Engineer: The target is a YdaS family helix-turn-helix protein from Comamonadaceae.

Target sequence: MEHLHHPSRAAIDRAIKALGSQTALAHACGKAQGHVSHWIKVGRIPAEYCPAVERATHAHGEMVICEDLCQDEPWRRIPDKAWPNPKGRPVLDYAMRERVKEAA

Starting binder: SREEFERLRERAIRLVERVSREGYPENAEELRLAQNALAAGQASPEFTDRNAFIYQQALDIISIIEEQQQ

Computed backbone of the complex, before any changes:
Amino acid sequence: MEHLHHPSRAAIDRAIKALGSQTALAHACGKAQGHVSHWIKVGRIPAEYCPAVERATHAHGEMVICEDLCQDEPWRRIPDKAWPNPKGRPVLDYAMRERVKEAA
Amino acid sequence: SREEFERLRERAIRLVERVSREGYPENAEELRLAQNALAAGQASPEFTDRNAFIYQQALDIISIIEEQQQ
Repeated sequence: MEHLHHPSRAAIDRAIKALGSQTALAHACGKAQGHVSHWIKVGRIPAEYCPAVERATHAHGEMVICEDLCQDEPWRRIPDKAWPNPKGRPVLDYAMRERVKEAA
Repeated sequence: SREEFERLRERAIRLVERVSREGYPENAEELRLAQNALAAGQASPEFTDRNAFIYQQALDIISIIEEQQQ
């Protein structure tokens, strides 16, 4: 069903709200606002920026996690006491990513 | 060479996979080999933006280990 064809969009909207603006989201990712506008239109933040967004949203009082921001990638958590999420630092499992690609 | 680059990329992927499943390595030789491979891969003319996150994740793991051991 295509009714929810952008499931990550709700998480992206939450992140923008937590950070205050699209420009603030872009700053957290080291990018310009135009990149963020594109990501909103496609309904997906590239996976490589999702950890930065998770960290920044926590600093602003409402953490939005990588698994919600980019729901089609094989996220894993590794121990890192310095990371604000108690489940650990988010990483992409590229070995699993290759297996999922082949299965599809 | 492209072949050498792919081997270096594979080492970065395996480090992240191992830490994801088993936690941080206790073997100092494995860590040192991973550091050398990451430096070589990032210096390669074959390095692209598409591989940057693979290497960044591995570098983050090494930084965590180094901070904990220092």

Analyst: All structures and binding changes here are computational predictions, not experimental observations.

Engineer: The first round makes Glu30Leu in the binder's helix 2. How does it fare?

Analyst: It is predicted to improve binding and becomes the baseline. Glu30 has no stable contact, whereas leucine rests against target Ile78, plausibly a better match for that hydrophobic side chain. The binder also shifts: Ile13 and Val16 in helix 1 lose their contacts, while helix 2 brings Leu33 to target Asp93, and Ala37 and Ala40 to target Tyr94.

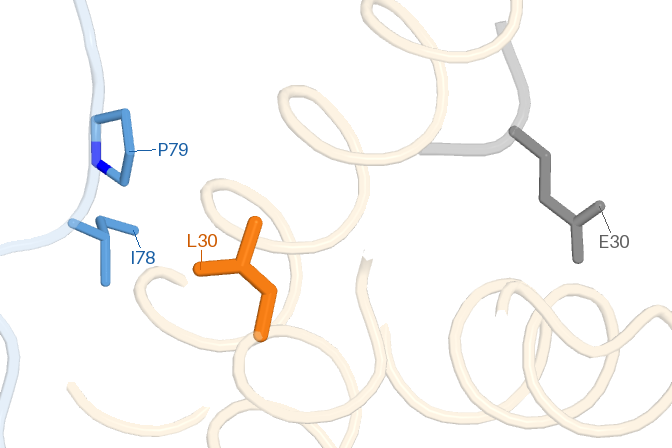
Glu30Leu near target Ile78 and Pro79, with the old binder overlaid on the new pose, the old side chain gray, the new one orange and target residues blue. Here and below, any dashes link polar atoms that lie close in one sampled model; only those that persist from model to model count as bonds in the text.

Engineer: What about Arg32Asn in helix 2, with Asp49Ser and Gln57Glu in helix 3?

Analyst: That underperforms in silico, so the baseline stays. Asp49 forms a salt bridge with target Lys31 and a hydrogen bond to target Tyr49, and the short, neutral serine keeps neither. Glu57 retains the hydrogen bond to the target's Leu92 backbone and adds one to Tyr94, while position 32 has no lasting contact either way. Losing Asp49 is a plausible cause, though it isn't isolated.

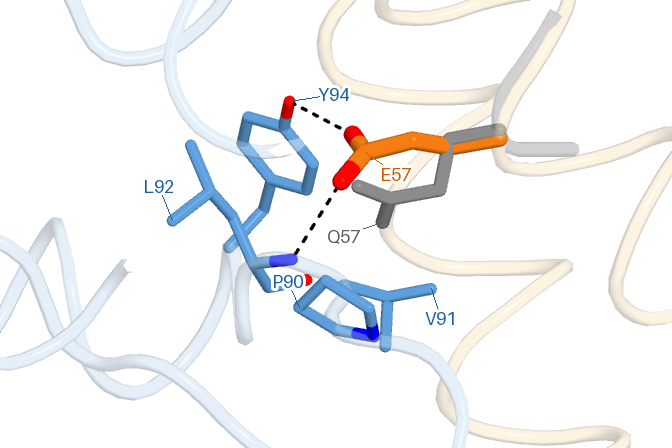
Gln57Glu beside target Val91, Leu92 and Tyr94.

Engineer: And Glu29Arg with Ala37Ile, both in helix 2?

Analyst: The pair ranks far lower and is dropped. No reliable bound arrangement emerges, so I can only reason from the old contacts. Glu29 pairs with target Arg76, which an arginine would repel, and Ala37 lies against target Tyr94, where isoleucine may not fit.

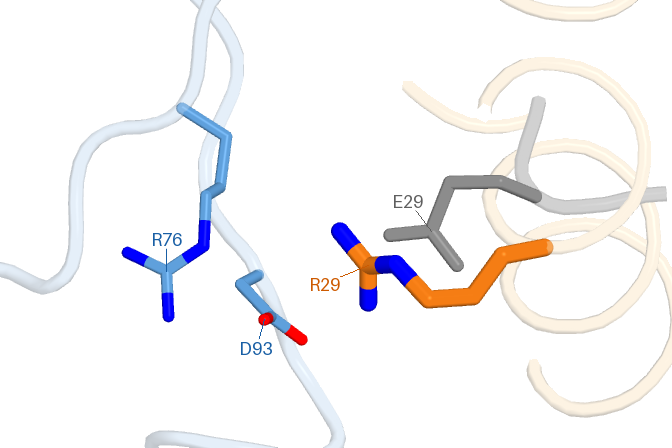
Glu29Arg with target Arg76 and Asp93.

Engineer: Next come Arg50Asn, Gln57Phe and Ile64Tyr, along helix 3.

Analyst: They are predicted to impair binding severely and aren't kept. Asn50 only grazes target Glu48, which Arg50 lies against. Phe57 spreads over target Pro90, Val91, Leu92 and Tyr94 but loses the backbone hydrogen bond, and Tyr64 trades target Ile78 and Asp80 for Pro79. Binder Phe53 also leaves target Leu92, so the new rings may be disturbing the helix's fit.

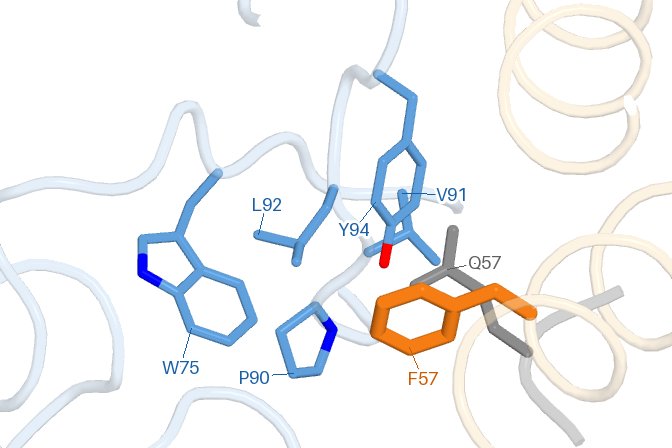
Gln57Phe among target Pro90, Val91, Leu92 and Tyr94.

Engineer: What if Arg50Asn comes with Gln57Trp and Ile61Val, also in helix 3?

Analyst: This underperforms by a wide margin and is discarded, with no dependable placement on the target. Tryptophan might crowd Gln57's site by target Val91 and Leu92, and valine might shorten Ile61's reach to target Ile78 and Val91. This round and the previous one share both Arg50Asn and an aromatic at 57, so I can't separate those effects.

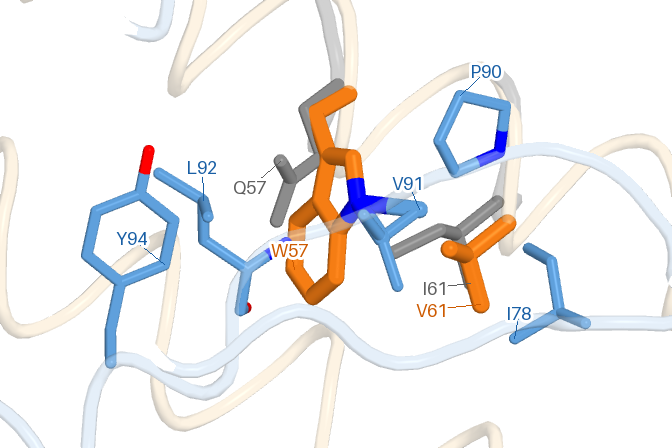
Gln57Trp and Ile61Val with target Ile78, Val91, Leu92 and Tyr94.

Engineer: How does Phe53Met do alone, in helix 3?

Analyst: It ranks about level, so Phe53 stays. The ring sits against target Glu48, Pro51 and Leu92, whereas methionine touches Glu48 and Tyr49, and binder Asp49 loses its hold on that tyrosine. A flexible hydrophobic chain apparently serves about as well.

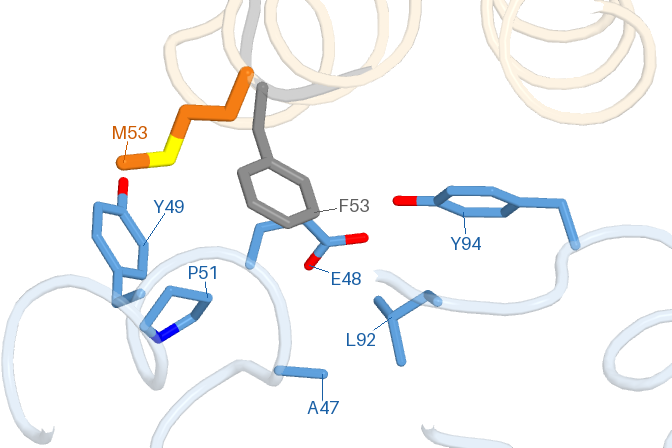
Phe53Met near target Glu48, Tyr49, Pro51 and Leu92.

Engineer: Now Asn36Ala and Ala40Ile in helix 2, plus Ile64Val in helix 3?

Analyst: Predicted binding is essentially unchanged, and none is adopted. Positions 36 and 40 still meet target Tyr94, and 64 still meets target Ile78 and Asp80, suggesting some latitude in size. Binder Arg50 gains salt bridges to target Glu48 and Glu73 without a net benefit.

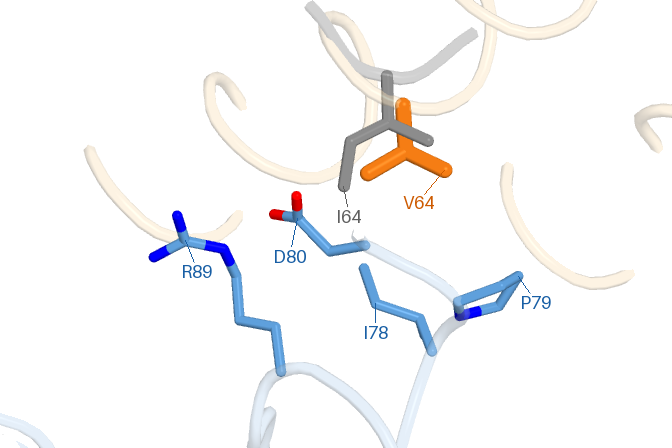
Ile64Val beside target Ile78 and Asp80.

Engineer: Suppose Ile64Val is paired with Ile54Arg, also in helix 3.

Analyst: That outperforms the baseline in silico, and both carry forward. Arg54 lies against target Tyr94, as isoleucine does, while Val64 keeps target Asp80 but leaves Ile78. Arginine can lay its long chain and charged tip along an aromatic ring, which might help, but the contacts don't establish the source of the gain.

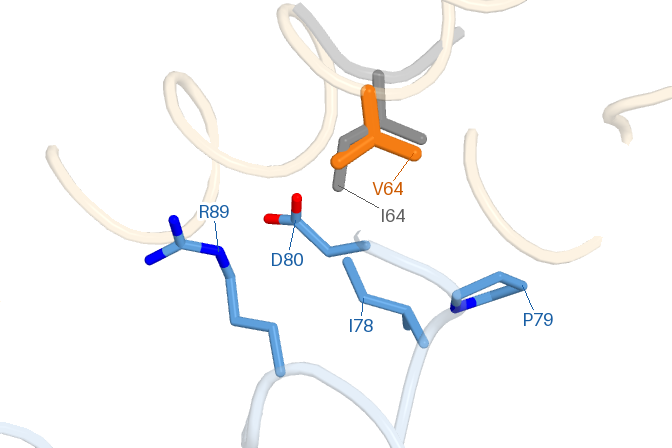
Ile64Val with target Ile78, Pro79 and Asp80.

Engineer: What do Gln42Leu in helix 2, Ser44Thr in the following loop and Tyr55Phe in helix 3 do?

Analyst: They leave the ranking about where it is and aren't kept. None of these positions engages the target consistently, before or after.

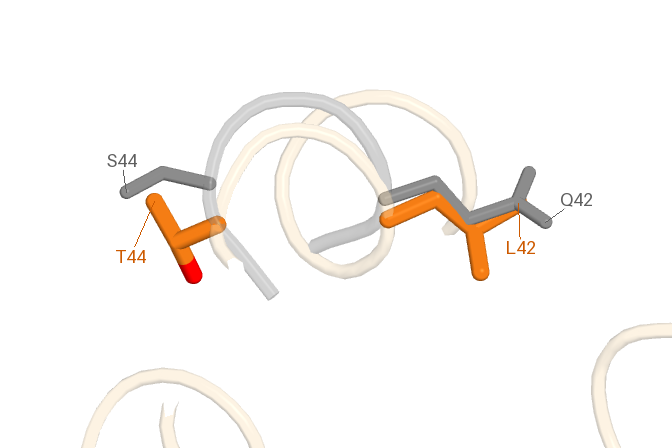
Ser44Thr and Gln42Leu, with no target residue close enough to draw.

Engineer: And Arg32Lys in helix 2 with Phe53Tyr in helix 3?

Analyst: The design ranks lower, so both are left behind. In this baseline Arg32 forms a salt bridge with target Asp93, despite lying near target Arg76, and lysine loses it. Tyr53 keeps phenylalanine's partners but brings a hydroxyl to a partly nonpolar site. Either could be costly.

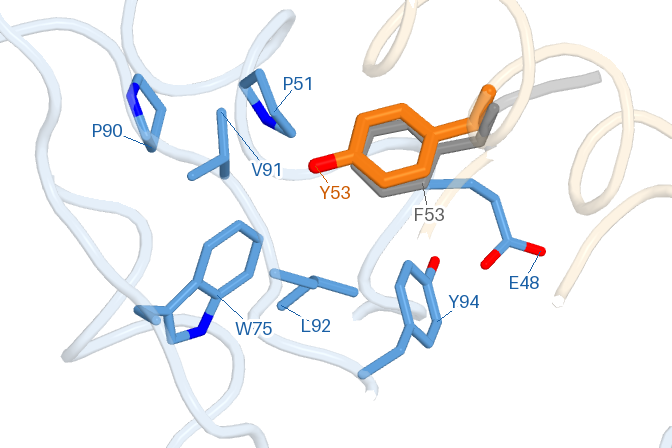
Phe53Tyr against target Glu48, Pro51 and Leu92.

Engineer: What about Asn36Ala by itself?

Analyst: It makes no appreciable difference in silico and isn't retained. Asn36 now only brushes target Tyr94 and Ala95. Alanine settles against Tyr94, but that small contact seems to add little.

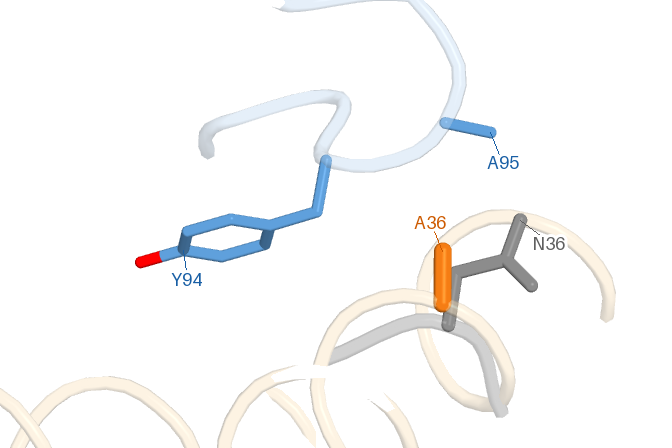
Asn36Ala beside target Tyr94 and Ala95.

Engineer: Then Asn36Arg, with Glu67Arg in helix 3?

Analyst: The result ranks much the same, and the baseline holds. Arg36 forms a salt bridge with target Asp93 and touches Ala95, while Arg67 turns a like-charge encounter with target Asp80 into a salt bridge. However, Arg67 sits near target Arg89, and binder Glu29 loses its pairing with target Arg76, so gains and losses may cancel.

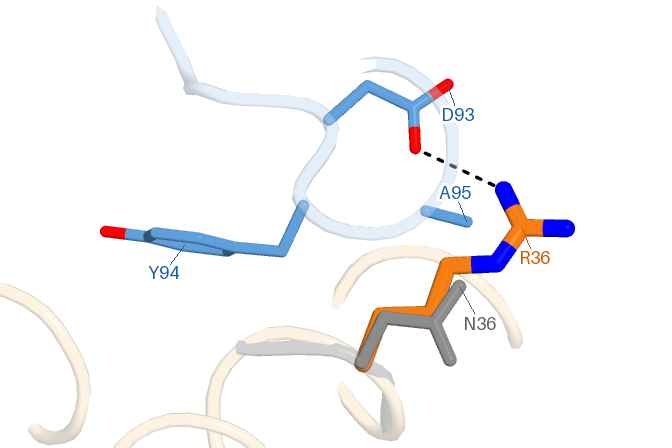
Asn36Arg with target Asp93, Tyr94 and Ala95.

Engineer: How about Asn36Ala with Ser20Ala in helix 1 and Phe47Val in the loop before helix 3?

Analyst: This set is predicted to improve binding, and all three enter the baseline. Ala36 meets target Tyr94 and Ala95, and binder Val64 regains target Ile78. Positions 20 and 47 have no persistent target contact. Since Asn36Ala alone is neutral, one or both may help indirectly, perhaps through the binder's own packing.

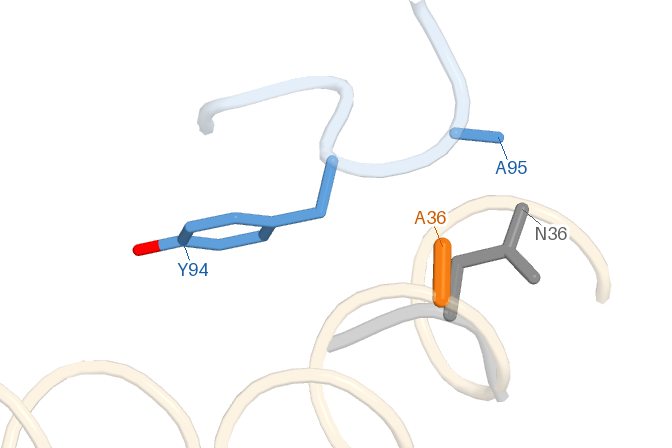
Asn36Ala next to target Tyr94 and Ala95.

Engineer: What happens with Phe53Trp alone?

Analyst: It underperforms in silico, so phenylalanine remains. Tryptophan keeps target Glu48, Pro51 and Leu92 and adds Ala47 and Trp75, while binder Arg50 gains a salt bridge to Glu48. The extra contacts don't explain a decline. With methionine tolerated and the tyrosine design lower, I infer that the site dislikes added bulk or polarity.

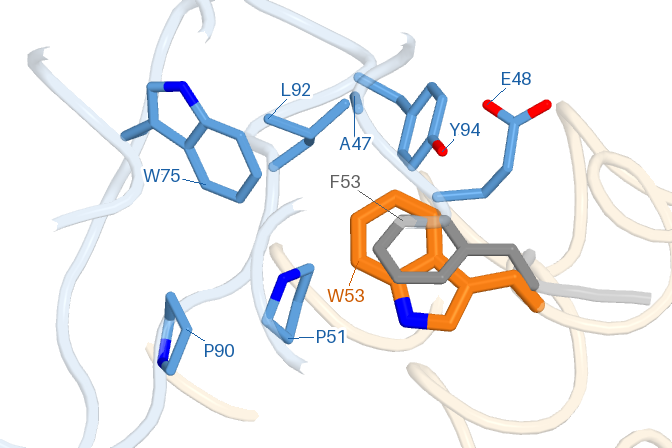
Phe53Trp among target Ala47, Glu48, Pro51, Trp75 and Leu92.

Engineer: And Arg54His with Asp60Glu, in helix 3?

Analyst: These are predicted to impair binding and are set aside. His54 stays against target Tyr94 and adds a hydrogen bond to it, Glu60 preserves the salt bridge to target Arg89, and binder Arg50 pairs with target Glu48 and Glu73. No lost contact accounts for the drop, though arginine's reach or charge may matter at 54.

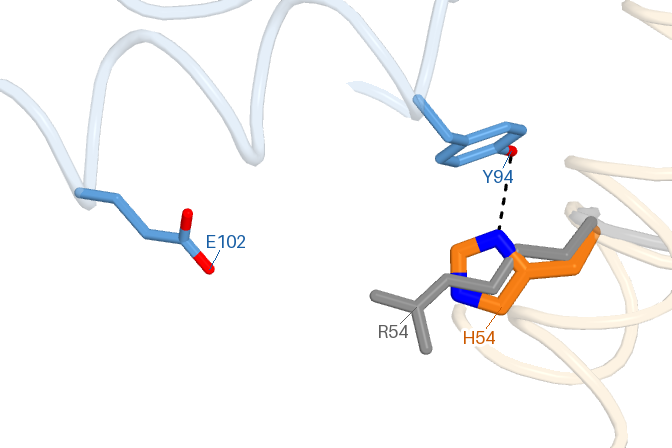
Arg54His with target Tyr94 and Glu102.

Engineer: Next are Leu33Ile in helix 2, and Gln57Ile and Asp60Asn in helix 3.

Analyst: They rank on a par with the baseline, which stands. Ile33 still touches target Asp93. Ile57 stays on target Val91 and Leu92 without the backbone hydrogen bond, and Asn60 stays on target Arg89 without the salt bridge. Neither polar link appears indispensable, although binder Phe53 may compensate by reaching target Ala47 and Trp75, as may Val64 by reaching Pro79.

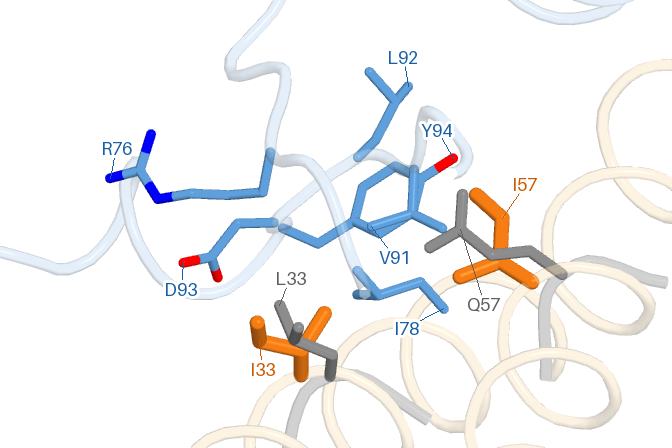
Gln57Ile and Leu33Ile near target Val91, Leu92 and Asp93.

Engineer: What about Pro45Gly in the loop before helix 3, with Val64Ile?

Analyst: Predicted binding holds roughly steady, and neither is taken up. Position 45 has no regular target contact, and either side chain at 64 meets target Ile78 and Asp80. That hints that Ile54Arg drives the earlier paired gain, though it never appears alone.

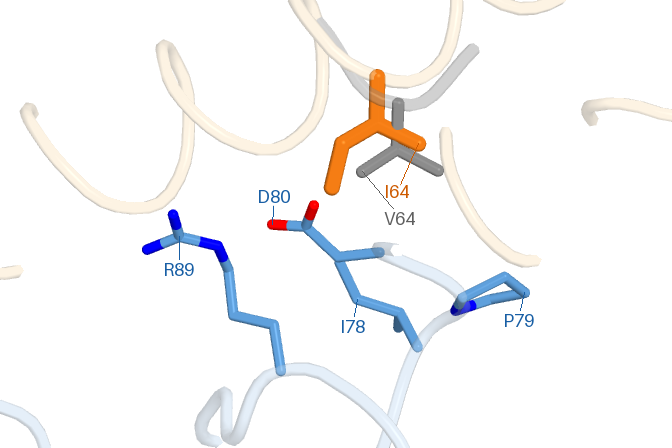
Val64Ile beside target Ile78 and Asp80.

Engineer: Which design comes out best overall?

Analyst: The one carrying Ser20Ala, Glu30Leu, Asn36Ala, Phe47Val, Ile54Arg and Ile64Val. It ranks far higher than the start, with a confidently predicted interface.

Final binder: SREEFERLRERAIRLVERVAREGYPENAELLRLAQAALAAGQASPEVTDRNAFRYQQALDIISVIEEQQQ

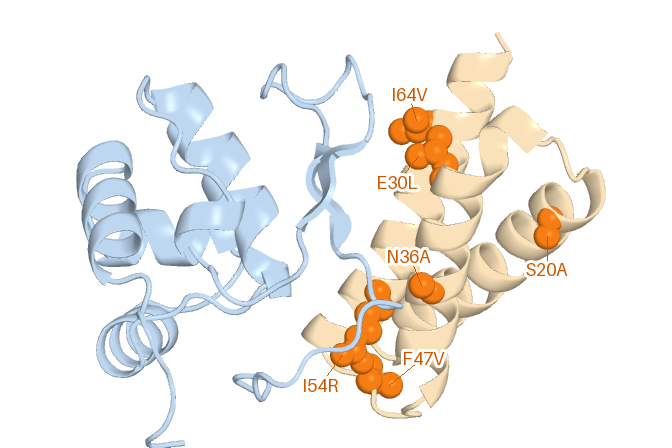
The whole final complex, with the target pale blue, the binder pale orange and side chains that differ from the start as orange spheres.

Engineer: So what does this target want from a binder?

Analyst: The predictions favor helices 2 and 3 covering target Ile78 and the stretch from Val91 to Ala95. Ile78 suits aliphatic side chains: binder Leu30, the one gain from a lone substitution, alongside Ile61 and valine or isoleucine at 64. Target Tyr94 is met by alanines at 36, 37 and 40 and by Arg54. Position 53 suits phenylalanine or methionine, and 57 takes glutamine or isoleucine against target Val91 and Leu92.

Around that core, the favored design pairs binder Asp49 with target Lys31, Arg32 with target Asp93 and Asp60 with target Arg89, though the Asp60 charge seems dispensable. Binder Arg50 rests on target Glu48.

The clearest thing to avoid is tryptophan at 53. On evidence from combined substitutions, the predictions also disfavor aromatics at 57, tyrosine at 53 or 64, Glu29Arg with Ala37Ile, Arg54His with Asp60Glu, and replacing Arg32, Asp49 or Arg50. Extra contacts or salt bridges alone don't reliably improve predicted binding.